The target is small ribosomal subunit protein uS17 from the PVC group.

Target sequence: MSEKPRKPLTKYRGVVSRESGDQTIRVVLDYLTRHPKYGKILKRSTVAHVHDADKQAKVGDVVEICKCRPLSKTKNWRLIRVIESK

Starting minibinder sequence: SEEIDDDNLEMVMLMQEVAEAIEEGDFEEMREYLYEAIDTFRRFLRNFEGFKERLRREGASEEDRAKAKMFSEKEYDSRVHIEYWLEELRRQ

The predicted pose of the binder on its target:
Amino acid sequence: MSEKPRKPLTKYRGVVSRESGDQTIRVVLDYLTRHPKYGKILKRSTVAHVHDADKQAKVGDVVEICKCRPLSKTKNWRLIRVIESK
Amino acid sequence: SEEIDDDNLEMVMLMQEVAEAIEEGDFEEMREYLYEAIDTFRRFLRNFEGFKERLRREGASEEDRAKAKMFSEKEYDSRVHIEYWLEELRRQ
């Protein structure tokens, strides 16, 4: 019997940079990456295309997102909540 | 390029999962996430090559050049992490 608990979905924060008419928002995420051998920390950005079914988020909002589910073939990202309204 | 953005975000997530598995000493979980990261990286590389081929054929806008730079940075980061962790996994 496995005692390892199911890990909760990882959540990310970012700022909405664009809204789409197809219930999709573009979210810019900043993150830090560390060179695994030399330890230098680098600041990076990435873009998420996030499903916002209820059109909750507006450009400039700080939002929280997660992946729809682990190992999903669609690998969609979904809006969890708006943290900070602009 | 939306598919490339999705793959890159998944890579960020998977790299975090690998690092956490190592910290916990769960090398079976490390291996599973690392191999998923490798599959995602291969898909990223195919899509990025297609993007570069389009730029060679059609020319590159200023936006295209900025994207290519961003994608090249992500390729470097991903390759370095995967190669390092594959070597660590072999020691286990």
């Amino acid at each position: 019997m496995s005692e390892k608990p199911r890990k909760p979905l990882t959540k990310y924060r970012g700022v909405v940079s664009r809204e789409s008419g197809d219930q999709t928002i573009r979210v810019v995420l900043d993150y830090l990456t560390r060179h695994p051998k030399y330890g230098k920390i680098l600041k990076r950005s990435t873009v998420a295309h996030v499903h916002d079914a209820d059109k909750q988020a507006k450009v400039g909002d700080v939002v929280e997102i997660c992946k729809c589910r682990p190992l999903s073939k669609t690998k969609n990202w979904r809006l969890i909540r708006v943290i900070e309204s602009k | 390029s939306e598919e490339i953005d999705d793959d890159n975000l998944e890579m960020v997530m998977l790299m975090q999962e690998v690092a956490e598995a190592i910290e916990e000493g769960d090398f079976e979980e490390m291996r599973e996430y690392l191999y998923e990261a490798i599959d995602t990286f291969r898909r990223f590389l195919r899509n990025f090559e297609g993007f570069k081929e389009r730029l060679r054929r059609e020319g590159a806008s200023e936006e295209d050049r900025a994207k290519a730079k961003m994608f090249s940075e992500k390729e470097y980061d991903s390759r370095v992490h995967i190669e390092y962790w594959l070597e660590e996994l072999r020691r286990q």

All structures and binding effects described here are computed predictions, not laboratory measurements.

## Round 1

What does E2Q+L9I+E10D, in helix 1, do to the starting design?

Result: The variant is a far poorer predicted binder, and the starting design remains the reference. There, binder Glu2 rests against target His49, binder Leu9 nestles among target Leu29, Ala48 and Trp77, and binder Glu10 forms a salt bridge with target Lys67. The variant cannot be placed reliably on the target, so its contacts are unknown and no single mutation can be blamed.

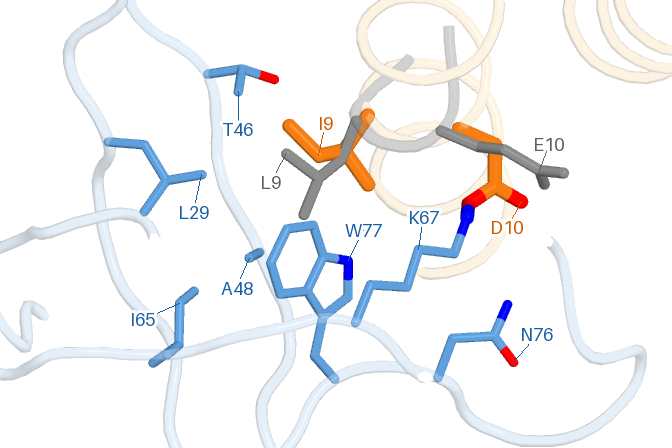
L9I and E10D are shown with old side chains in gray, new ones in orange and target residues, including Leu29, Lys67 and Trp77, in blue. Throughout, dashed lines are the polar contacts of just the one model drawn; the text counts only contacts that most of the models share.

## Round 2

How does H81V, in helix 3, fare?

Result: It is expected to reduce affinity sharply and is dropped. Binder His81 hydrogen-bonds to the backbone of target Arg34 and leans on target Pro36, whereas the valine variant yields no trustworthy binding arrangement. Valine is short, branches near the backbone and is less suited to helices, so it may fit this spot badly.

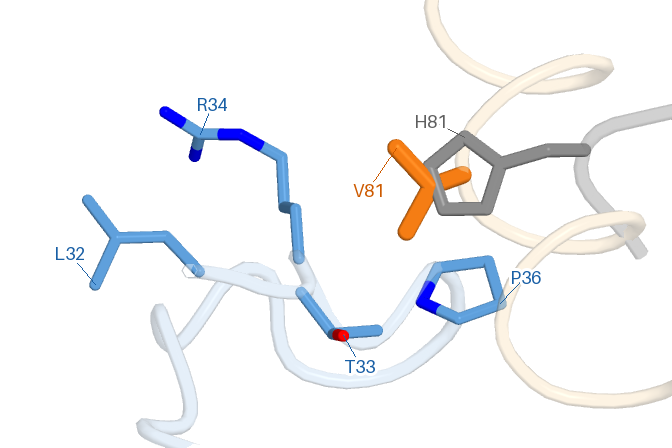
H81V is shown beside target Leu32, Thr33, Arg34 and Pro36.

## Round 3

What follows from L9I+Y84E, in helices 1 and 3?

Result: This is a much poorer predicted binder, so the reference stands. Binder Leu9 normally sits against target Leu29, Ala48 and Trp77, and binder Tyr84 against target Pro36. No dependable complex emerges for the variant. L9I also appears in round 1, which casts suspicion on it, but trading an aromatic ring for a charge beside proline could be costly too.

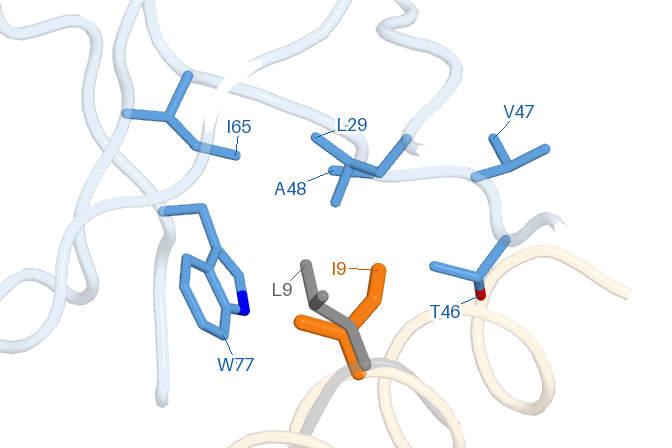
L9I, overlaid on the earlier design's pose, is shown near target Leu29, Ala48 and Trp77.

## Round 4

What is the effect of K74N, in helix 3?

Result: K74N is expected to enhance affinity, and the variant becomes the reference. Binder Lys74 lies against target Thr46, hydrogen-bonding to it and to the backbone of target Ser45. Asn74 bonds to target Tyr31 instead. Binder Met70 now settles onto target Ser45 and Thr46, and binder Gln16 onto target Tyr12, while binder Asp26 loses its salt bridge to target Lys4. The shorter side chain may let helix 3 fit more snugly.

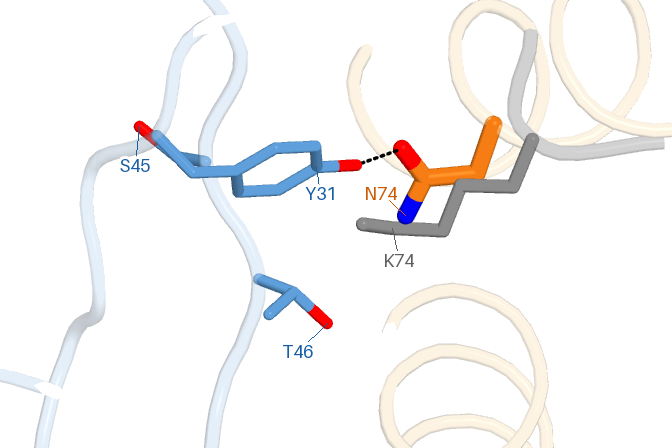
K74N is shown with target Tyr31, Ser45 and Thr46.

## Round 5

How does E2R+K67D+H81L, spanning helices 1 and 3, compare?

Result: It gives a better predicted binder, and all three mutations carry forward. Binder Arg2 touches target His49, as glutamate did. Binder Lys67 had no stable partner, but Asp67 forms a salt bridge with target Arg26. Binder Leu81 gives up histidine's hydrogen bond yet stays on target Pro36, so losing that bond may not be what sank H81V.

The binder also shifts, pairing its Asp5 and Glu63 with target Arg26 and hydrogen-bonding its Asn8 to target Thr46, while its Leu9 leaves target Leu29. Acidic groups gathering around that arginine plausibly help, though no mutation is isolated.

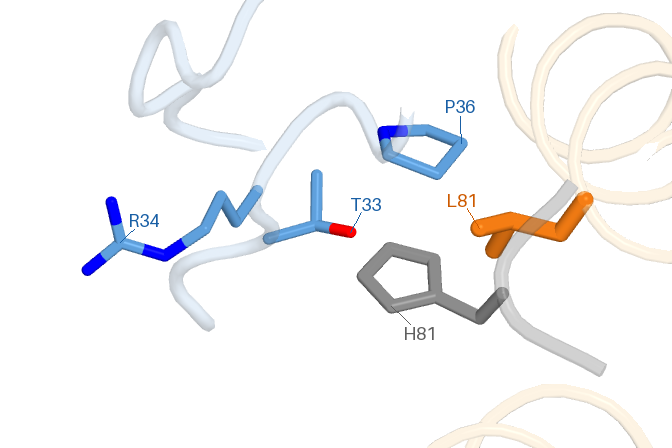
H81L is shown with target Thr33, Arg34 and Pro36.

## Round 6

What does E10D, in helix 1, do by itself?

Result: Predicted affinity is essentially unchanged, and the reference is kept. Binder Glu10 now lies against target Lys73, and the shorter Asp10 meets target Lys75 instead. Either acid seems acceptable beside these lysines, hinting that the trouble in round 1 lay elsewhere, although the reference has since changed.

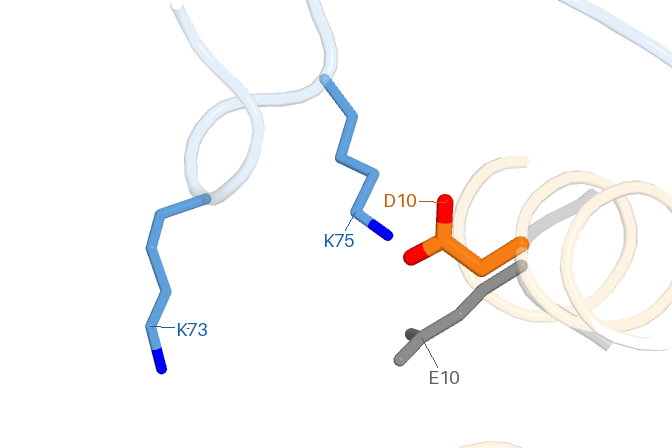
E10D is shown with target Lys73 and Lys75.

## Round 7

What happens with F27Y+E73L, in helices 2 and 3?

Result: The pair is expected to enhance affinity and joins the reference. Binder position 27 makes no lasting target contact with either ring. Binder Leu73 forfeits glutamate's salt bridge to target Arg44 but still lies along that residue, and binder Val12 gains contact with target Thr46. Leucine may suit the hydrocarbon stem of arginine, though an indirect contribution from F27Y cannot be excluded.

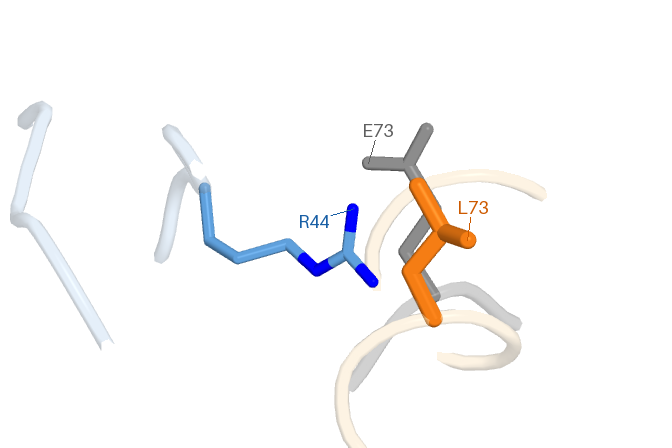
E73L is shown next to target Arg44.

## Round 8

How does the design respond to E10R+M15R+F41A, in helices 1 and 2?

Result: It becomes a poorer predicted binder, and the mutations are discarded. Binder Glu10 rests on target Lys75, whereas Arg10 only grazes target Leu71 and Lys75. Binder Arg15 adds a hydrogen bond to target Thr33 that methionine lacked, and binder position 41 stays off the interface. Packing disappears between binder Val12 and target Thr46, binder Met13 and target Tyr12, and binder Tyr84 and target Pro36. These losses may outweigh the gains.

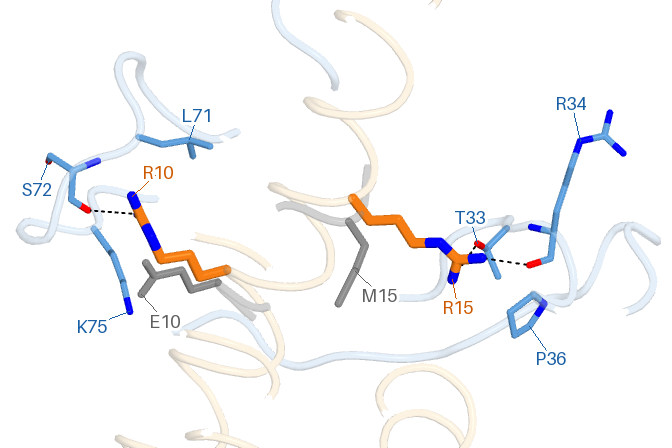
E10R and M15R are shown with target residues including Thr33, Leu71 and Lys75.

## Round 9

What comes of N8L, in helix 1?

Result: A far poorer predicted binder emerges, so asparagine stays. Binder Asn8 hydrogen-bonds to target Thr46, which Leu8 scarcely reaches, and binder Val12 loses its hold on the same threonine. Leucine is similar in size but has no hydrogen-bonding group on its side chain, suggesting that this polar link helps seat the helix.

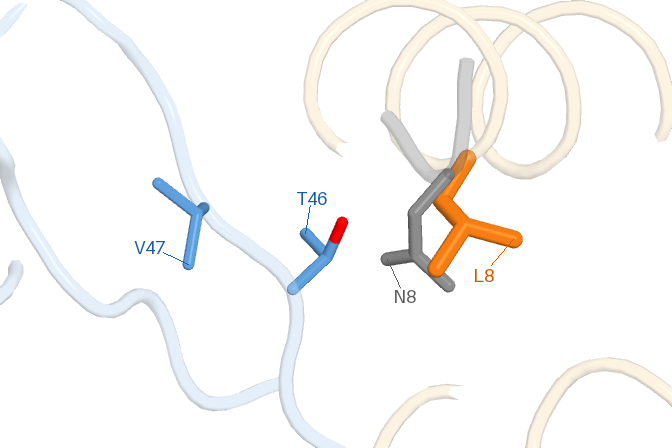
N8L is shown with target Thr46 and Val47.

## Round 10

How does E20Q, in helix 1, affect the design?

Result: The mutation is expected to leave affinity about the same and is not adopted. Binder Glu20 forms a salt bridge with target Lys7, while neutral Gln20 finds no regular partner. This pairing with a target loop apparently contributes little, as is common for charges exposed to water.

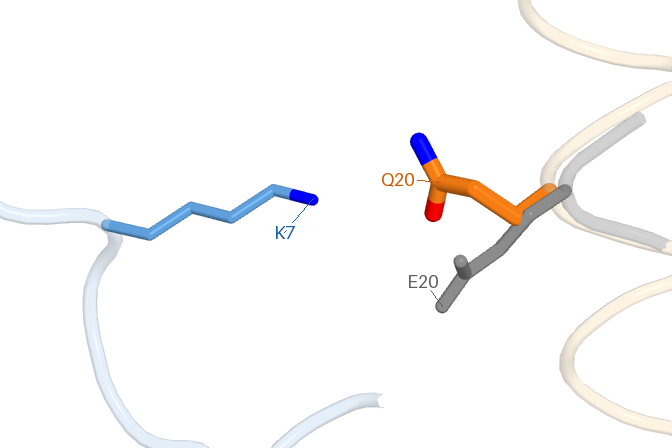
E20Q is shown near target Lys7.

## Round 11

What does Q16R+E20D+E29D, in helices 1 and 2, bring?

Result: The combination is expected to reduce affinity, leaving the reference in place. Binder Gln16 hydrogen-bonds to target Tyr12, but Arg16 merely brushes target Tyr31 and Leu32. Binder Asp20 lacks the bridge to target Lys7, binder position 29 has no consistent contact either way, and binder Tyr84 parts from target Lys37. Since that bridge seemed dispensable in round 10, Q16R is the likeliest cause, though it is not tested alone.

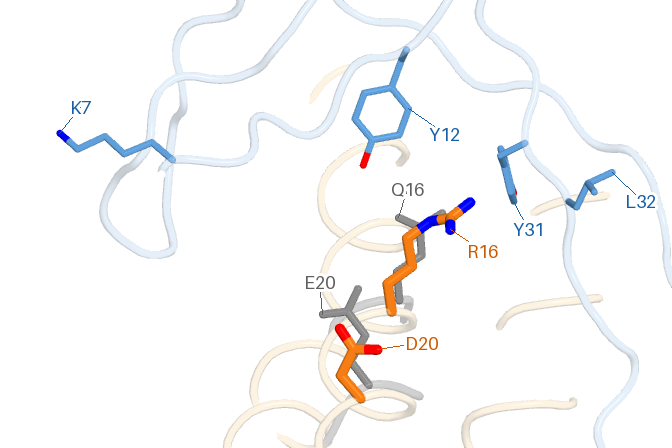
Q16R and E20D are shown with target Lys7, Tyr12, Tyr31 and Leu32.

## Round 12

Where does D6V, in helix 1, lead?

Result: It is expected to reduce affinity greatly and is set aside. Binder Asp6 only skims target His49, while Val6 presses against target Thr74. Binder Arg2 leaves target His49 and approaches the like-charged target Arg26, which loses its bridge to binder Asp5. Binder Val12 also slips off target Thr46. The new contact may draw the start of the helix into a less favorable position.

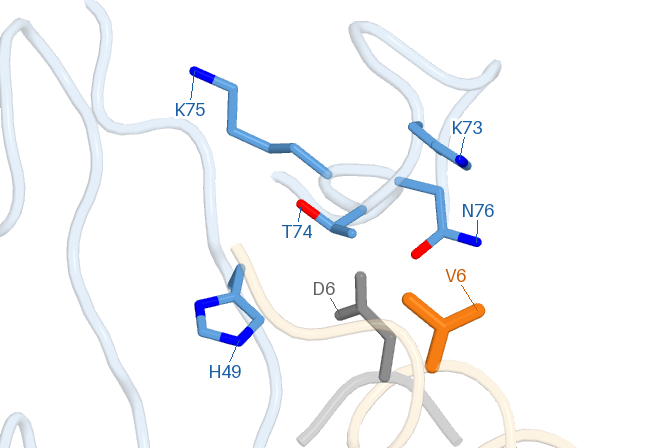
D6V is shown with target residues including His49, Thr74 and Lys75.

## Round 13

What does F41A, in helix 2, do alone?

Result: The variant is a comparable predicted binder, and the reference holds. Neither Phe41 nor Ala41 of the binder engages the target. Even so, binder Asp6 gains hydrogen bonds to target His49, while binder Asp5 loses its own, along with its bridge to target Arg26. One aspartate may compensate for the other. The decline in round 8 thus probably involves the arginines.

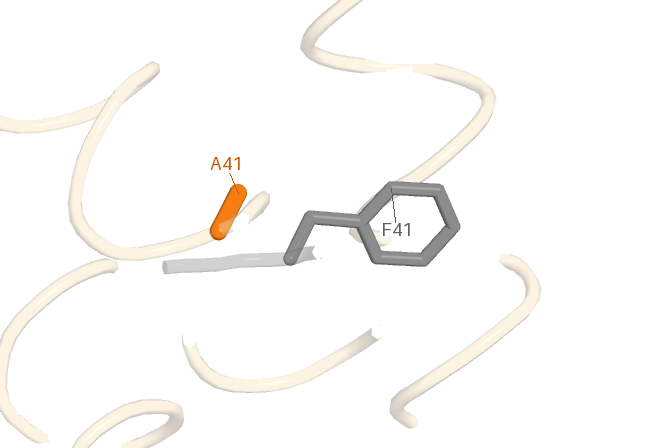
F41A is shown with no target residue close enough to draw.

## Round 14

How does E63Q+D67T+Y84K, all in helix 3, turn out?

Result: This much poorer predicted binder is not carried forward. Binder Glu63 hydrogen-bonds to target Ser17 and pairs with target Arg18 and Arg26, binder Asp67 also pairs with that Arg26, and binder Tyr84 covers target Pro36 and Lys37. None of the replacements keeps a stable contact. Removing acids from this basic patch is a plausible cause, but cannot be separated from the loss of the ring.

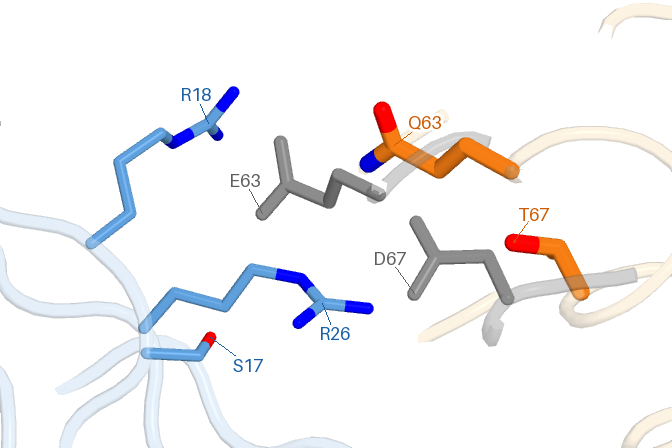
E63Q and D67T are shown with target Ser17, Arg18 and Arg26.

## Round 15

What is the outcome of E29D+L73H+L81K, in helices 2 and 3?

Result: Together they are expected to reduce affinity, and none is kept. Binder Asp29 gains a salt bridge to target Lys4. Binder His73 and Lys81 retain the leucines' packing against target Arg44 and Pro36, adding hydrogen bonds to target Arg44 and Thr33, respectively. However, binder Asp5, Val12 and Asn74 lose their respective links to target Arg26, Thr46 and Ser45. The new polar bonds may not repay those losses and the cost of shedding water.

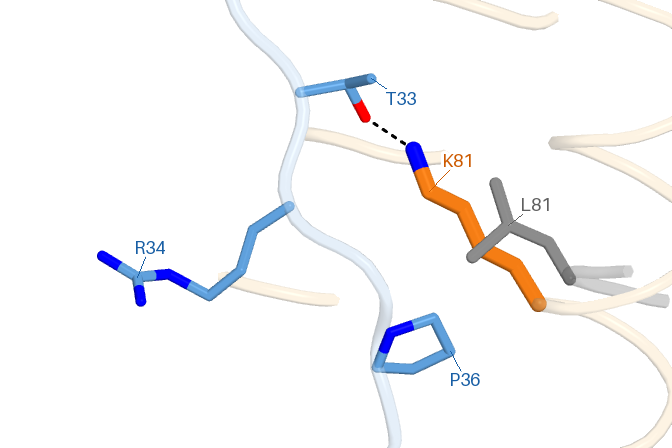
L81K is shown with target Thr33, Arg34 and Pro36.

## Round 16

How does L9Y, in helix 1, compare with the reference?

Result: Tyrosine makes a far poorer predicted binder, so leucine remains. Binder Leu9 fits against target Ala48 and Trp77. Tyr9 instead meets target Lys67 and Trp77, with a backbone hydrogen bond to target Thr46. The binder moves, and its Val12, Met13 and Gln16 lose their respective links to target Thr46, Trp77 and Tyr12. The ring is probably too bulky for the original fit.

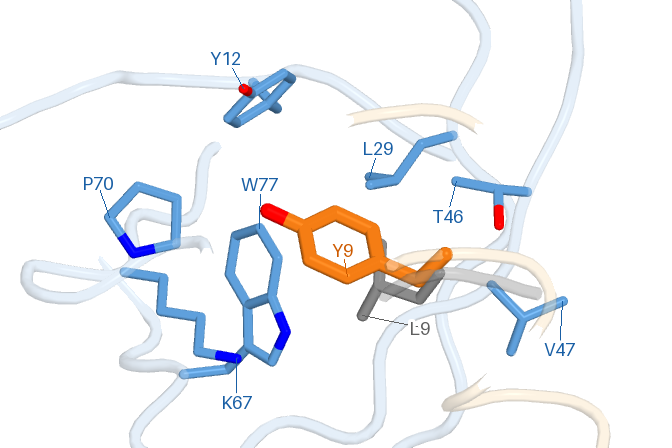
L9Y is shown with target residues including Tyr12, Thr46, Lys67 and Trp77.

## Round 17

What happens with N8E+V12I+L81S, in helices 1 and 3?

Result: The set is expected to reduce affinity substantially, and the reference is unchanged. Binder Glu8 preserves the hydrogen bond to target Thr46, and binder Ile12 still touches target Tyr31 and Thr46. Binder Ser81, unlike leucine, hardly reaches target Pro36. Binder Arg43 also nears the like-charged target Lys75, and binder Asp5 loses target Arg26. Weaker packing on the proline may matter, but the contacts do not single out a cause.

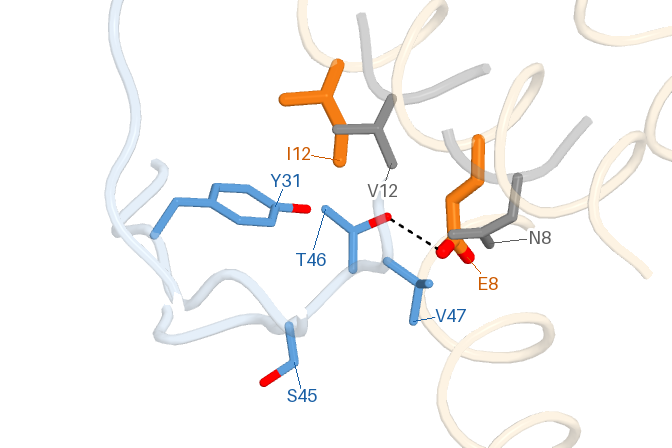
V12I and N8E are shown with target Tyr31, Ser45, Thr46 and Val47.

## What the predictions favor

The best design is the reference from round 7. It carries E2R+F27Y+K67D+E73L+K74N+H81L and is a far better predicted binder than the start, with a confidently modelled interface.

Final sequence: SREIDDDNLEMVMLMQEVAEAIEEGDYEEMREYLYEAIDTFRRFLRNFEGFKERLRREGASEEDRADAKMFSLNEYDSRVLIEYWLEELRRQ

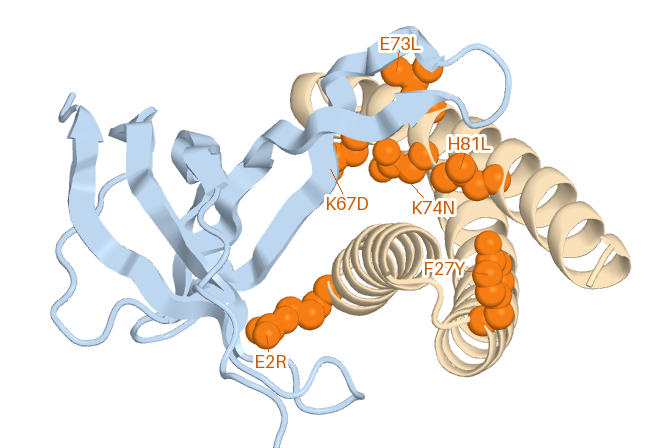
The final complex is shown with the target in pale blue, the binder in pale orange and side chains that differ from the start as orange spheres.

On binder helix 1, the predictions favor leucine at position 9 against target Ala48 and Trp77, and a hydrogen-bonding asparagine at 8 facing target Thr46. Binder Val12 and Met13 extend the packing, while glutamine at 16 appears suited to target Tyr12. Binder Asp6 is strongly preferred to valine despite its light contact.

On binder helix 3, the evidence comes largely from combined mutations. It favors acids at 63 and 67 facing the patch formed by target Arg18 and Arg26, leucine at 73 along target Arg44, and leucine at 81 with tyrosine at 84 over target Pro36. Asparagine at 74, bonding to target Tyr31, is favored in its own right.

The predictions tolerate binder E10D, E20Q and F41A. They argue against a bulky ring at binder position 9, the hydrophobic replacements tried at 6 and 8, short side chains at 81, neutralizing the acids that face the target's arginines, and adding polar bonds at the expense of existing packing.